# Mutational analysis of an antibody Fv modelled against a hemerythrin family protein

A histidine with acidic neighbours marked the helical site on the target, a hemerythrin family protein from Desulfovibrionaceae. The binder was an antibody Fv with a heavy and a light chain.

Target sequence: MIAWDESLAVGVTEIDEQHQAIIRLINDLAARQGQAEEADAAKALAFLRAYLHDHFDLETELMLDLGYPELDAHRQQHELFANHVIFFEIEKEFGVVSEQMLADILVFLKEWFISHITQEDKALGEFVRVQAMSG

Starting design: VH: QVQLVQSGAEVKKPGASVKVSCKASGYDFTYFEINWVRQAPGQGLEWMGWISAYYGDTNYAQKVQGRVTMTADTSTSTAYMDLRSLRSDDTAVYYCARLVSYRVPTRNDVWGQGTTVTVSS VL: DIVMTQTPLSLSVTPGQPASISCKSSQSPNPDFSPWRSYWYLQKPGQPPQLLIYKASNRASGVPDRFSGSGSGTDFTLKISRVEAEDVGIYYCMQKISGKYTFGQGTKVEIK

Backbone model:
Amino acid sequence: MIAWDESLAVGVTEIDEQHQAIIRLINDLAARQGQAEEADAAKALAFLRAYLHDHFDLETELMLDLGYPELDAHRQQHELFANHVIFFEIEKEFGVVSEQMLADILVFLKEWFISHITQEDKALGEFVRVQAMSG
Amino acid sequence: QVQLVQSGAEVKKPGASVKVSCKASGYDFTYFEINWVRQAPGQGLEWMGWISAYYGDTNYAQKVQGRVTMTADTSTSTAYMDLRSLRSDDTAVYYCARLVSYRVPTRNDVWGQGTTVTVSS
Amino acid sequence: DIVMTQTPLSLSVTPGQPASISCKSSQSPNPDFSPWRSYWYLQKPGQPPQLLIYKASNRASGVPDRFSGSGSGTDFTLKISRVEAEDVGIYYCMQKISGKYTFGQGTKVEIK
């Protein structure tokens, strides 16, 4: 599914480690397509949501520690993701859990996550690098 | 300084509800979750759940699922824990905490002073 | 449901002697996340808990270097190289797994 390579690295060790772990989790969930039942899809989404939430907490705390000027804009991207996950949870509540729903969730997660790390997280990584040079 | 200040002790009867408040100061309340942890007399620590004021979501321990509601008021930087259908084994000290422990060492946890809730007839 | 099992549950230690506390989780979290979600706390008499170790082995700010943590997966250890009188209290391990925290039952450390 998603292969890690250095073009995805943002240059902050703990962020890059978590990005790699989340990518492995997404790939593991994708490998279960075709075998997924309704309960499995719901558990997989809840599990991934919890891990992404923890990852967002790490980034928020790092941004606070550094005085990152774009913290609020970065967190707005996290909020947009969280709102979209709520939309998927509403669909689950109405009993719309199928092989297609799992596929749609995985496409969204991959596209959002890759966009987030290559844009917002790279900008954070560049700020960290510049701060290290000035201090 | 970063502080969490909790509401005072409560005495309740079985079947009642209790709402404990936790007021944060010295930091932006929306940047961190508030966790609730209780400790029955002579017993260990038991995590009850957390609330994120920024994302508006919660996560509850299975043991209290269905009986607890955690809320936050960002205008007052105050988190609340409402525990319903109280039983005698809910007698405990209830803590709120800002847990920050998977990051760089420049931050520590902050714990409230605790709120004693006694459930007895 | 996740259970965190600590051993021993009680220690009586002569000042200056080492101590070791073990913690075992009933379920392995995702191995890639396990080390950075493992913690040790000390609760001194009459106080809220205080963080000692995060990320399995990192000391929190202000924690003396006689405290050390290690481990991965389901098994974690806290060591105190030389127990001092101020180290009296109850030690808890904790993990965050699938967005939820779980504490061990605690280990009471006393000075002999």

All structures and outcomes were computed, and none was tested by experiment. Residues were numbered sequentially along each chain. Each variant was built from and compared with the reference, the best design so far.

In the starting model, target His53 lay against heavy Glu33, Trp50 and Tyr55. Heavy Tyr31 covered a patch around target Leu64 and Leu71, while light Arg37 and Lys96 formed salt bridges with target Asp54.

## 1. Heavy p.Glu33Lys + light p.Lys55Pro

This variant scored far below the reference. Heavy Glu33 had hydrogen-bonded to target His53, despite the like charge of target Asp57 nearby, and light Lys55 had paired with target Glu14. No reliable binding pose emerged. The loss of either polar interaction may have outweighed any relief of repulsion.

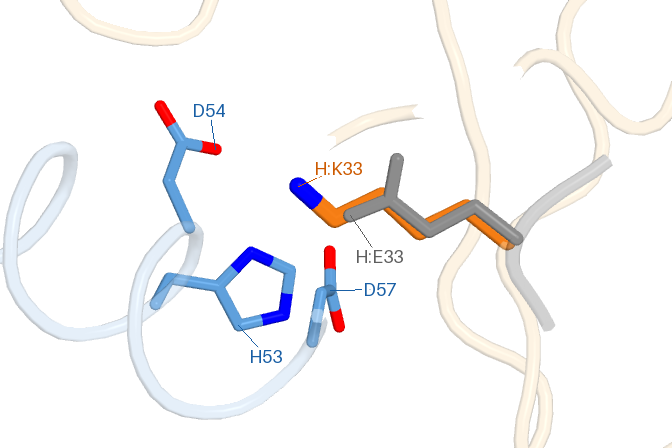
Heavy p.Glu33Lys overlaid on the reference pose, with the old side chain gray, the new one orange, and target His53, Asp54 and Asp57 blue. Only one of the repeated predictions is pictured each time, with dashes for its possible hydrogen bonds; the description keeps to bonds found in a majority of the models.

## 2. Heavy p.Leu99Lys + heavy p.Tyr102Trp + light p.Phe33Ile

The combination was predicted to be very harmful. Heavy Tyr102 had rested on target Leu58 and light Phe33 on target Ala21 and Tyr51, whereas heavy Leu99 had made no consistent contact. The variant could not be placed confidently, so the effects of new shapes and added charge remained unresolved.

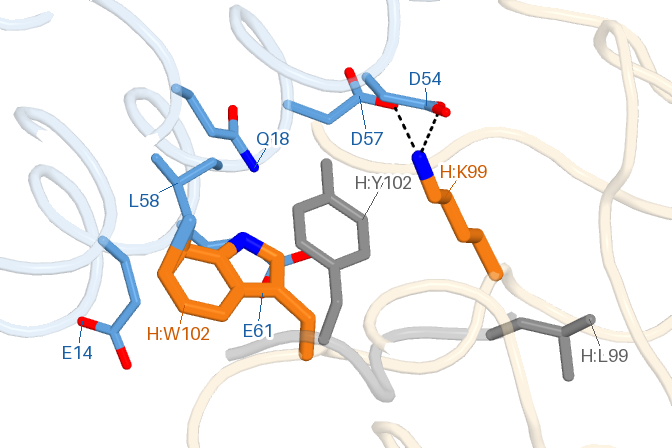
Heavy p.Tyr102Trp + p.Leu99Lys with target Asp54, Asp57, Leu58 and Glu61.

## 3. Heavy p.Val100Glu + heavy p.Arg107Asn + light p.Asp32Val

These mutations scored far below the reference and left the pose uncertain. Light Asp32 had formed a salt bridge with target Arg24, which valine cannot do. Heavy Val100 had lacked a stable contact, and heavy Arg107 had only grazed target Glu61, Leu64 and Asp65. A more negative CDR-H3 plausibly suited that acidic surface poorly.

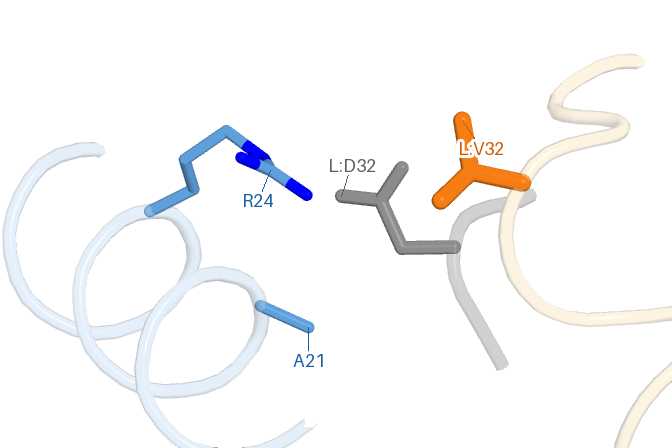
Light p.Asp32Val overlaid on the reference pose beside target Ala21 and Arg24.

## 4. Heavy p.Tyr31Ser + heavy p.Phe32Tyr + light p.Lys96Val

A strongly harmful effect was predicted. Heavy Tyr31 had lain across target Thr60, Leu64, Leu71 and Arg75, and heavy Phe32 against target Glu61 and Leu64. The new contacts were undetermined, but serine offers little packing surface, and valine could not preserve the salt bridge from light Lys96 to target Asp54.

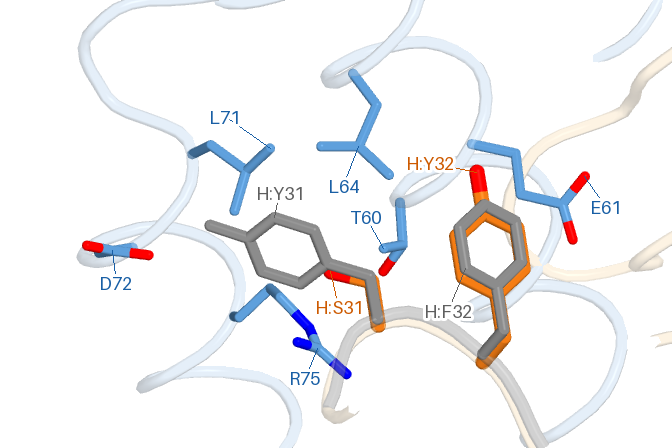
Heavy p.Tyr31Ser + p.Phe32Tyr overlaid on the reference pose near target Glu61, Leu64, Leu71 and Arg75.

## 5. Heavy p.Tyr55Arg + heavy p.Asp57Thr + light p.Gly99Ala

The variant scored far below the reference, without a dependable pose. Heavy Tyr55 had contacted target His53, His78 and Glu79, heavy Asp57 had paired with target Arg49, and light Gly99 had brushed target Ala50. Removing an acid and adding a base in CDR-H2 may have turned attraction to that arginine into repulsion.

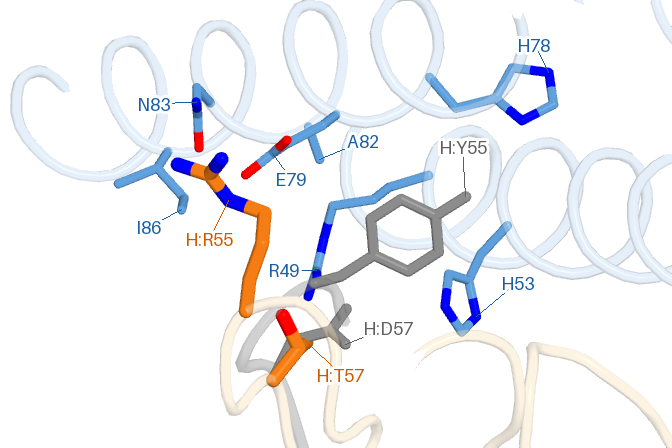
Heavy p.Tyr55Arg + p.Asp57Thr overlaid on the reference pose near target Arg49, His53, His78 and Glu79.

## 6. Heavy p.Tyr31Val + heavy p.Tyr102Trp + light p.Phe33Tyr

Together these changes were predicted to be severely harmful. The original rings had met target Leu64, Leu58 and Tyr51, respectively, and their replacements could not be located reliably. Shrinking heavy Tyr31 and enlarging heavy Tyr102 each accompanied a large decline for the second time, though neither was tested alone.

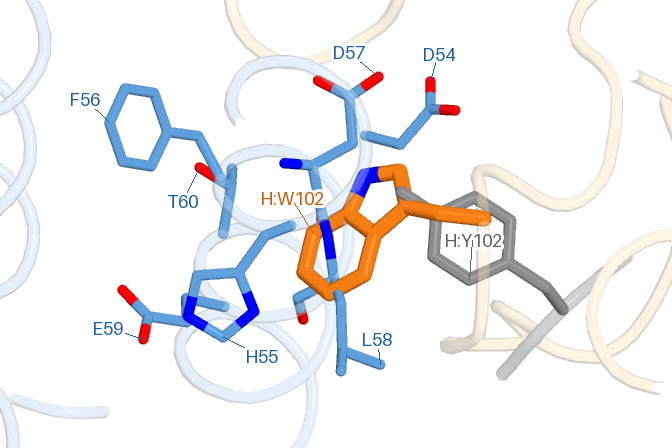
Heavy p.Tyr102Trp overlaid on the reference pose near target Asp54, Asp57 and Leu58.

## 7. Heavy p.Tyr55Trp + light p.Gly99Leu

This pair scored below the reference. Both mutations added bulk, one where heavy Tyr55 had met target His53, His78 and Glu79, the other where light Gly99 had approached target Ala50. Crowding was a possible cause, but the pose was too uncertain to show it.

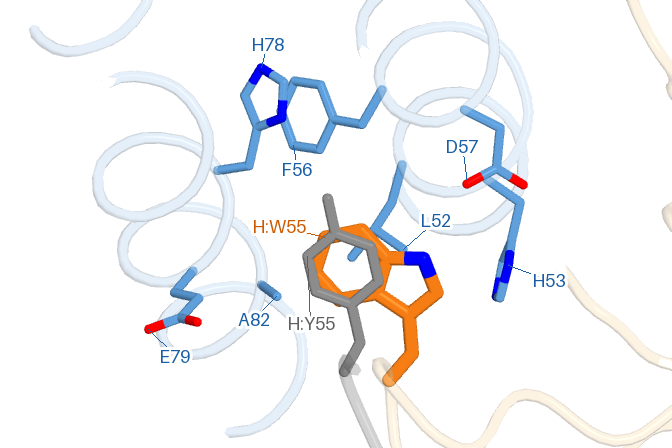
Heavy p.Tyr55Trp with target His53, Phe56, His78 and Glu79.

## 8. Heavy p.Tyr31Leu + heavy p.Tyr54Phe + light p.Arg37Ser

The set was predicted to be very harmful, and the starting design remained the reference. Phenylalanine lacked the hydroxyl of heavy Tyr54, which had hydrogen-bonded to the backbone of target Arg75. Serine removed the charge that light Arg37 had offered target Asp54, and leucine replaced the broad ring of heavy Tyr31. With no trustworthy pose, these losses could not be weighed separately.

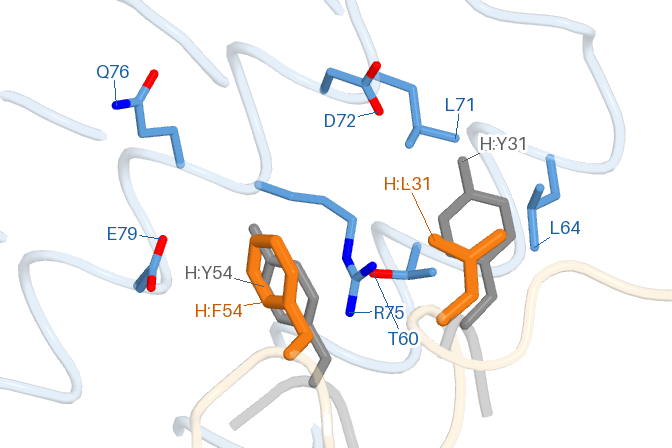
Heavy p.Tyr31Leu + p.Tyr54Phe with target Leu64, Leu71, Arg75 and Glu79.

## 9. Heavy p.Glu33Asp + light p.Ser98Val

This variant scored above the reference and replaced it. The shorter heavy Asp33 kept the hydrogen bond to target His53 without packing against it, and remained near target Asp57. Light Val98 retained the contact with target Phe47 and added Ala50, suggesting that a small hydrophobic side chain suited this nonpolar patch.

Elsewhere, the backbone of light Gly99 gained a hydrogen bond to target Asp54. Heavy Tyr54 lost its bond to target Arg75, and light Trp36 its contact with target Gln18.

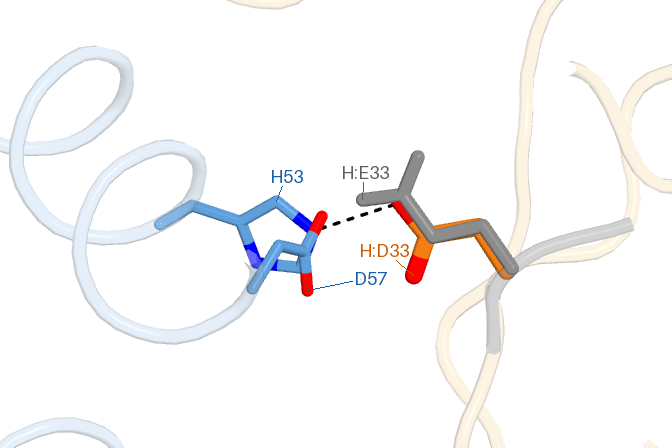
Heavy p.Glu33Asp with target His53 and Asp57.

## 10. Heavy p.Tyr54Phe + heavy p.Tyr55Asp + heavy p.Asp57Ile

These CDR-H2 mutations were predicted to be harmful and were not kept. Heavy Phe54 preserved the packing against target Arg75 and Glu79. However, heavy Tyr55 had engaged target Phe56, His78, Glu79 and Ala82, with a hydrogen bond to His78, whereas aspartate merely grazed Ala82. Heavy Ile57 gave up the salt bridge to target Arg49. These losses probably outweighed a new hydrogen bond from heavy Thr106 to target Asp65.

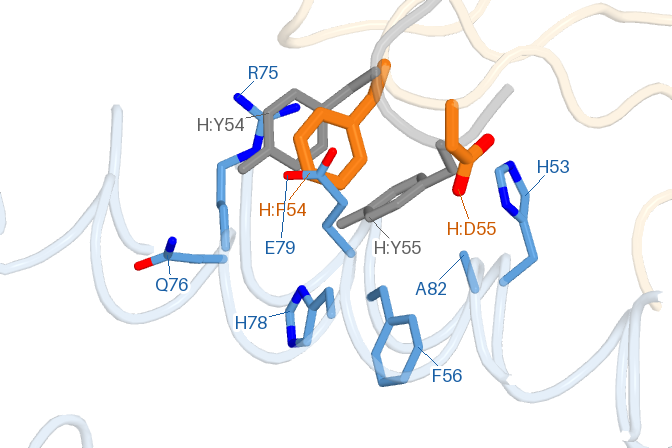
Heavy p.Tyr55Asp + p.Tyr54Phe with target Phe56, Arg75, His78, Glu79 and Ala82.

## 11. Heavy p.Phe32Gln + light p.Phe33Val + light p.Pro35Ile

Predicted to be harmless, the variant scored about level with the reference and was not adopted. Light Val33 reached target Leu25, Phe47 and Tyr51, where phenylalanine had only skimmed Tyr51, and light Ile35 made a new contact with that tyrosine. Heavy Gln32, however, lost the packing against target Glu61 and Leu64, and heavy Arg107 lost a salt bridge to target Asp65. Light-chain gains apparently offset heavy-chain losses.

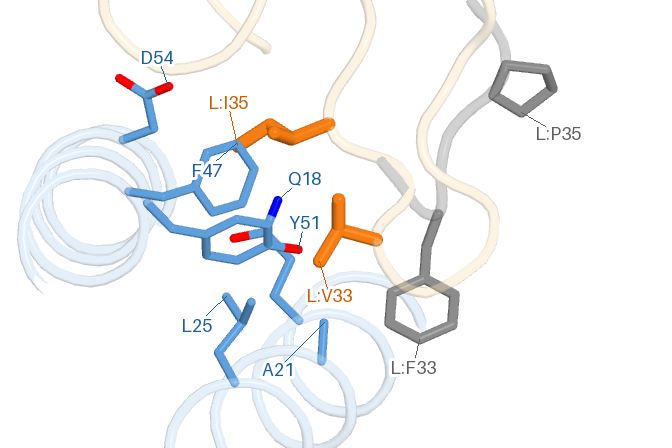
Light p.Phe33Val + p.Pro35Ile near target Leu25, Phe47 and Tyr51, with the reference overlaid on the new pose.

## 12. Heavy p.Ser101Pro + heavy p.Pro105Arg + light p.Phe33Val

The combination was predicted to be helpful and became the reference. Heavy Arg105 formed a salt bridge with target Asp65, where proline had made no lasting contact. Heavy Pro101 lost the serine's hydrogen bond to target Glu61, and light Val33 found no stable partner this time. Heavy Tyr54 gained hydrogen bonds to the backbone of target Arg75 and Gln76, and heavy Tyr55 regained contact with target His53. Either the added positive charge or these shifts could have supplied the benefit.

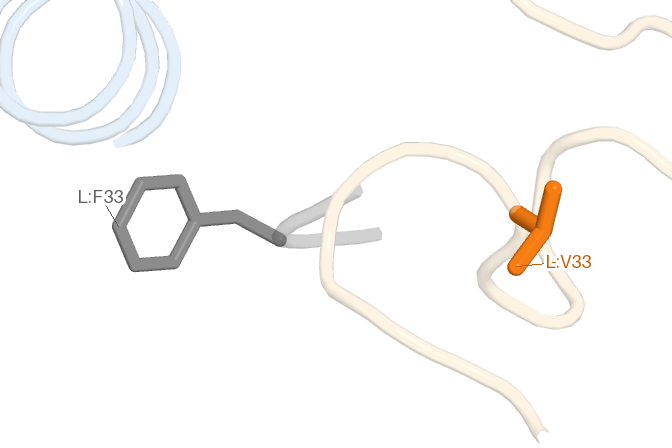
Light p.Phe33Val, with the reference overlaid on the new pose and no target residue near enough to draw.

## 13. Heavy p.Tyr54Phe + light p.Pro35Ile + light p.Ile97Leu

These mutations scored above the reference and were carried forward. Light Ile35 settled against target Gln18 and Tyr51, which proline had not engaged. Heavy Phe54 lost the hydrogen bonds but kept its ring against target Arg75 and Glu79, and light Leu97, like isoleucine, scarcely reached target Asp54. The new light Ile35 packing was the likeliest contributor, although it was never isolated and had also appeared in the neutral variant 11.

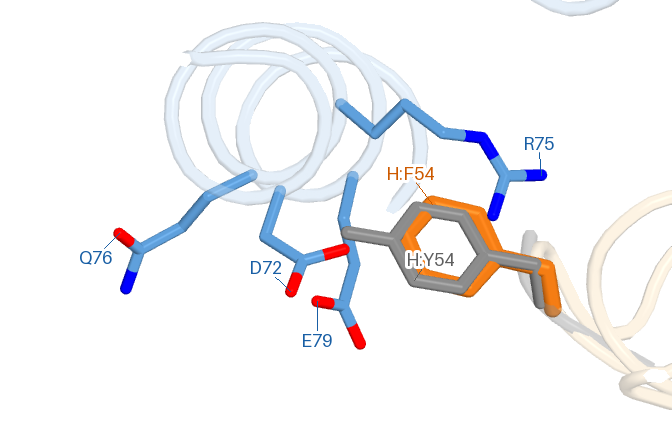
Heavy p.Tyr54Phe with target Arg75, Gln76 and Glu79.

## 14. Heavy p.Tyr102Glu + light p.Val33Tyr + light p.Val98Leu

The variant scored below the reference and was set aside. Heavy Glu102 kept the contacts with target Asp57, Leu58 and Glu61 but brought a negative charge close to target Asp54. Light Leu98 held target Phe47 while losing Ala50 and Tyr51. Light Tyr33 retained target Leu25 and added Phe47 and a hydrogen bond to Asp28, which seemingly did not compensate for the repulsion and lost packing.

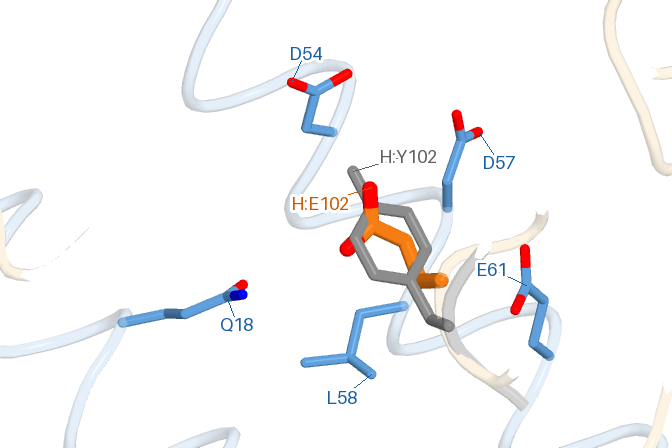
Heavy p.Tyr102Glu with target Asp54, Asp57, Leu58 and Glu61.

## Final design and target preferences

Variant 13 was the best design and scored far above the start. It carried heavy p.Glu33Asp + p.Tyr54Phe + p.Ser101Pro + p.Pro105Arg and light p.Phe33Val + p.Pro35Ile + p.Ile97Leu + p.Ser98Val.

Final design: VH: QVQLVQSGAEVKKPGASVKVSCKASGYDFTYFDINWVRQAPGQGLEWMGWISAFYGDTNYAQKVQGRVTMTADTSTSTAYMDLRSLRSDDTAVYYCARLVPYRVRTRNDVWGQGTTVTVSS VL: DIVMTQTPLSLSVTPGQPASISCKSSQSPNPDVSIWRSYWYLQKPGQPPQLLIYKASNRASGVPDRFSGSGSGTDFTLKISRVEAEDVGIYYCMQKLVGKYTFGQGTKVEIK

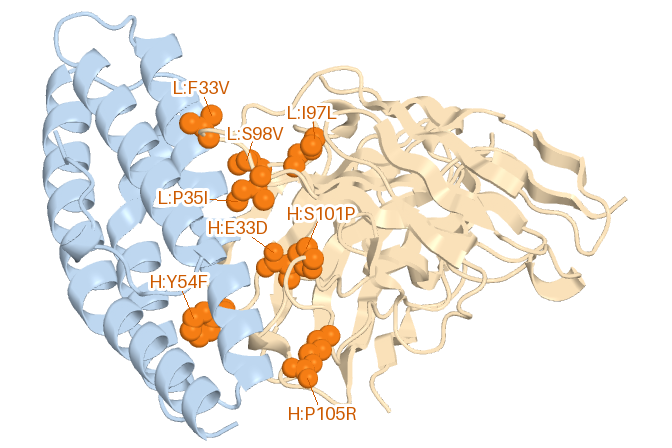
The final complex, with the target pale blue, the binder pale orange and the side chains changed from the start shown as orange spheres.

Because mutations always came in groups, preferences at single positions remained inferences. The predictions favored heavy-chain aromatics: Tyr31 against target Leu64, Leu71 and Arg75, Tyr55 against target His53, Phe56 and His78, and Tyr102 against target Leu58. At heavy position 54, a ring without a hydroxyl sufficed. On the light chain, they favored branched hydrophobic residues, notably Ile35 beside target Tyr51 and Val98 over target Phe47, Ala50 and Tyr51.

Complementary polar groups completed the modelled interface. Heavy Asp33 hydrogen-bonded to target His53, and heavy Asp57 paired with target Arg49. Light Arg37, light Lys96 and heavy Arg107 met target Glu14, Asp54 and Asp65, respectively, while the heavy Arg105 bridge did not persist. The predictions disfavored variants that removed these salt-bridging side chains, added acids to CDR-H3, replaced heavy Tyr31, Tyr55 or Tyr102, or enlarged light Val98 or Gly99.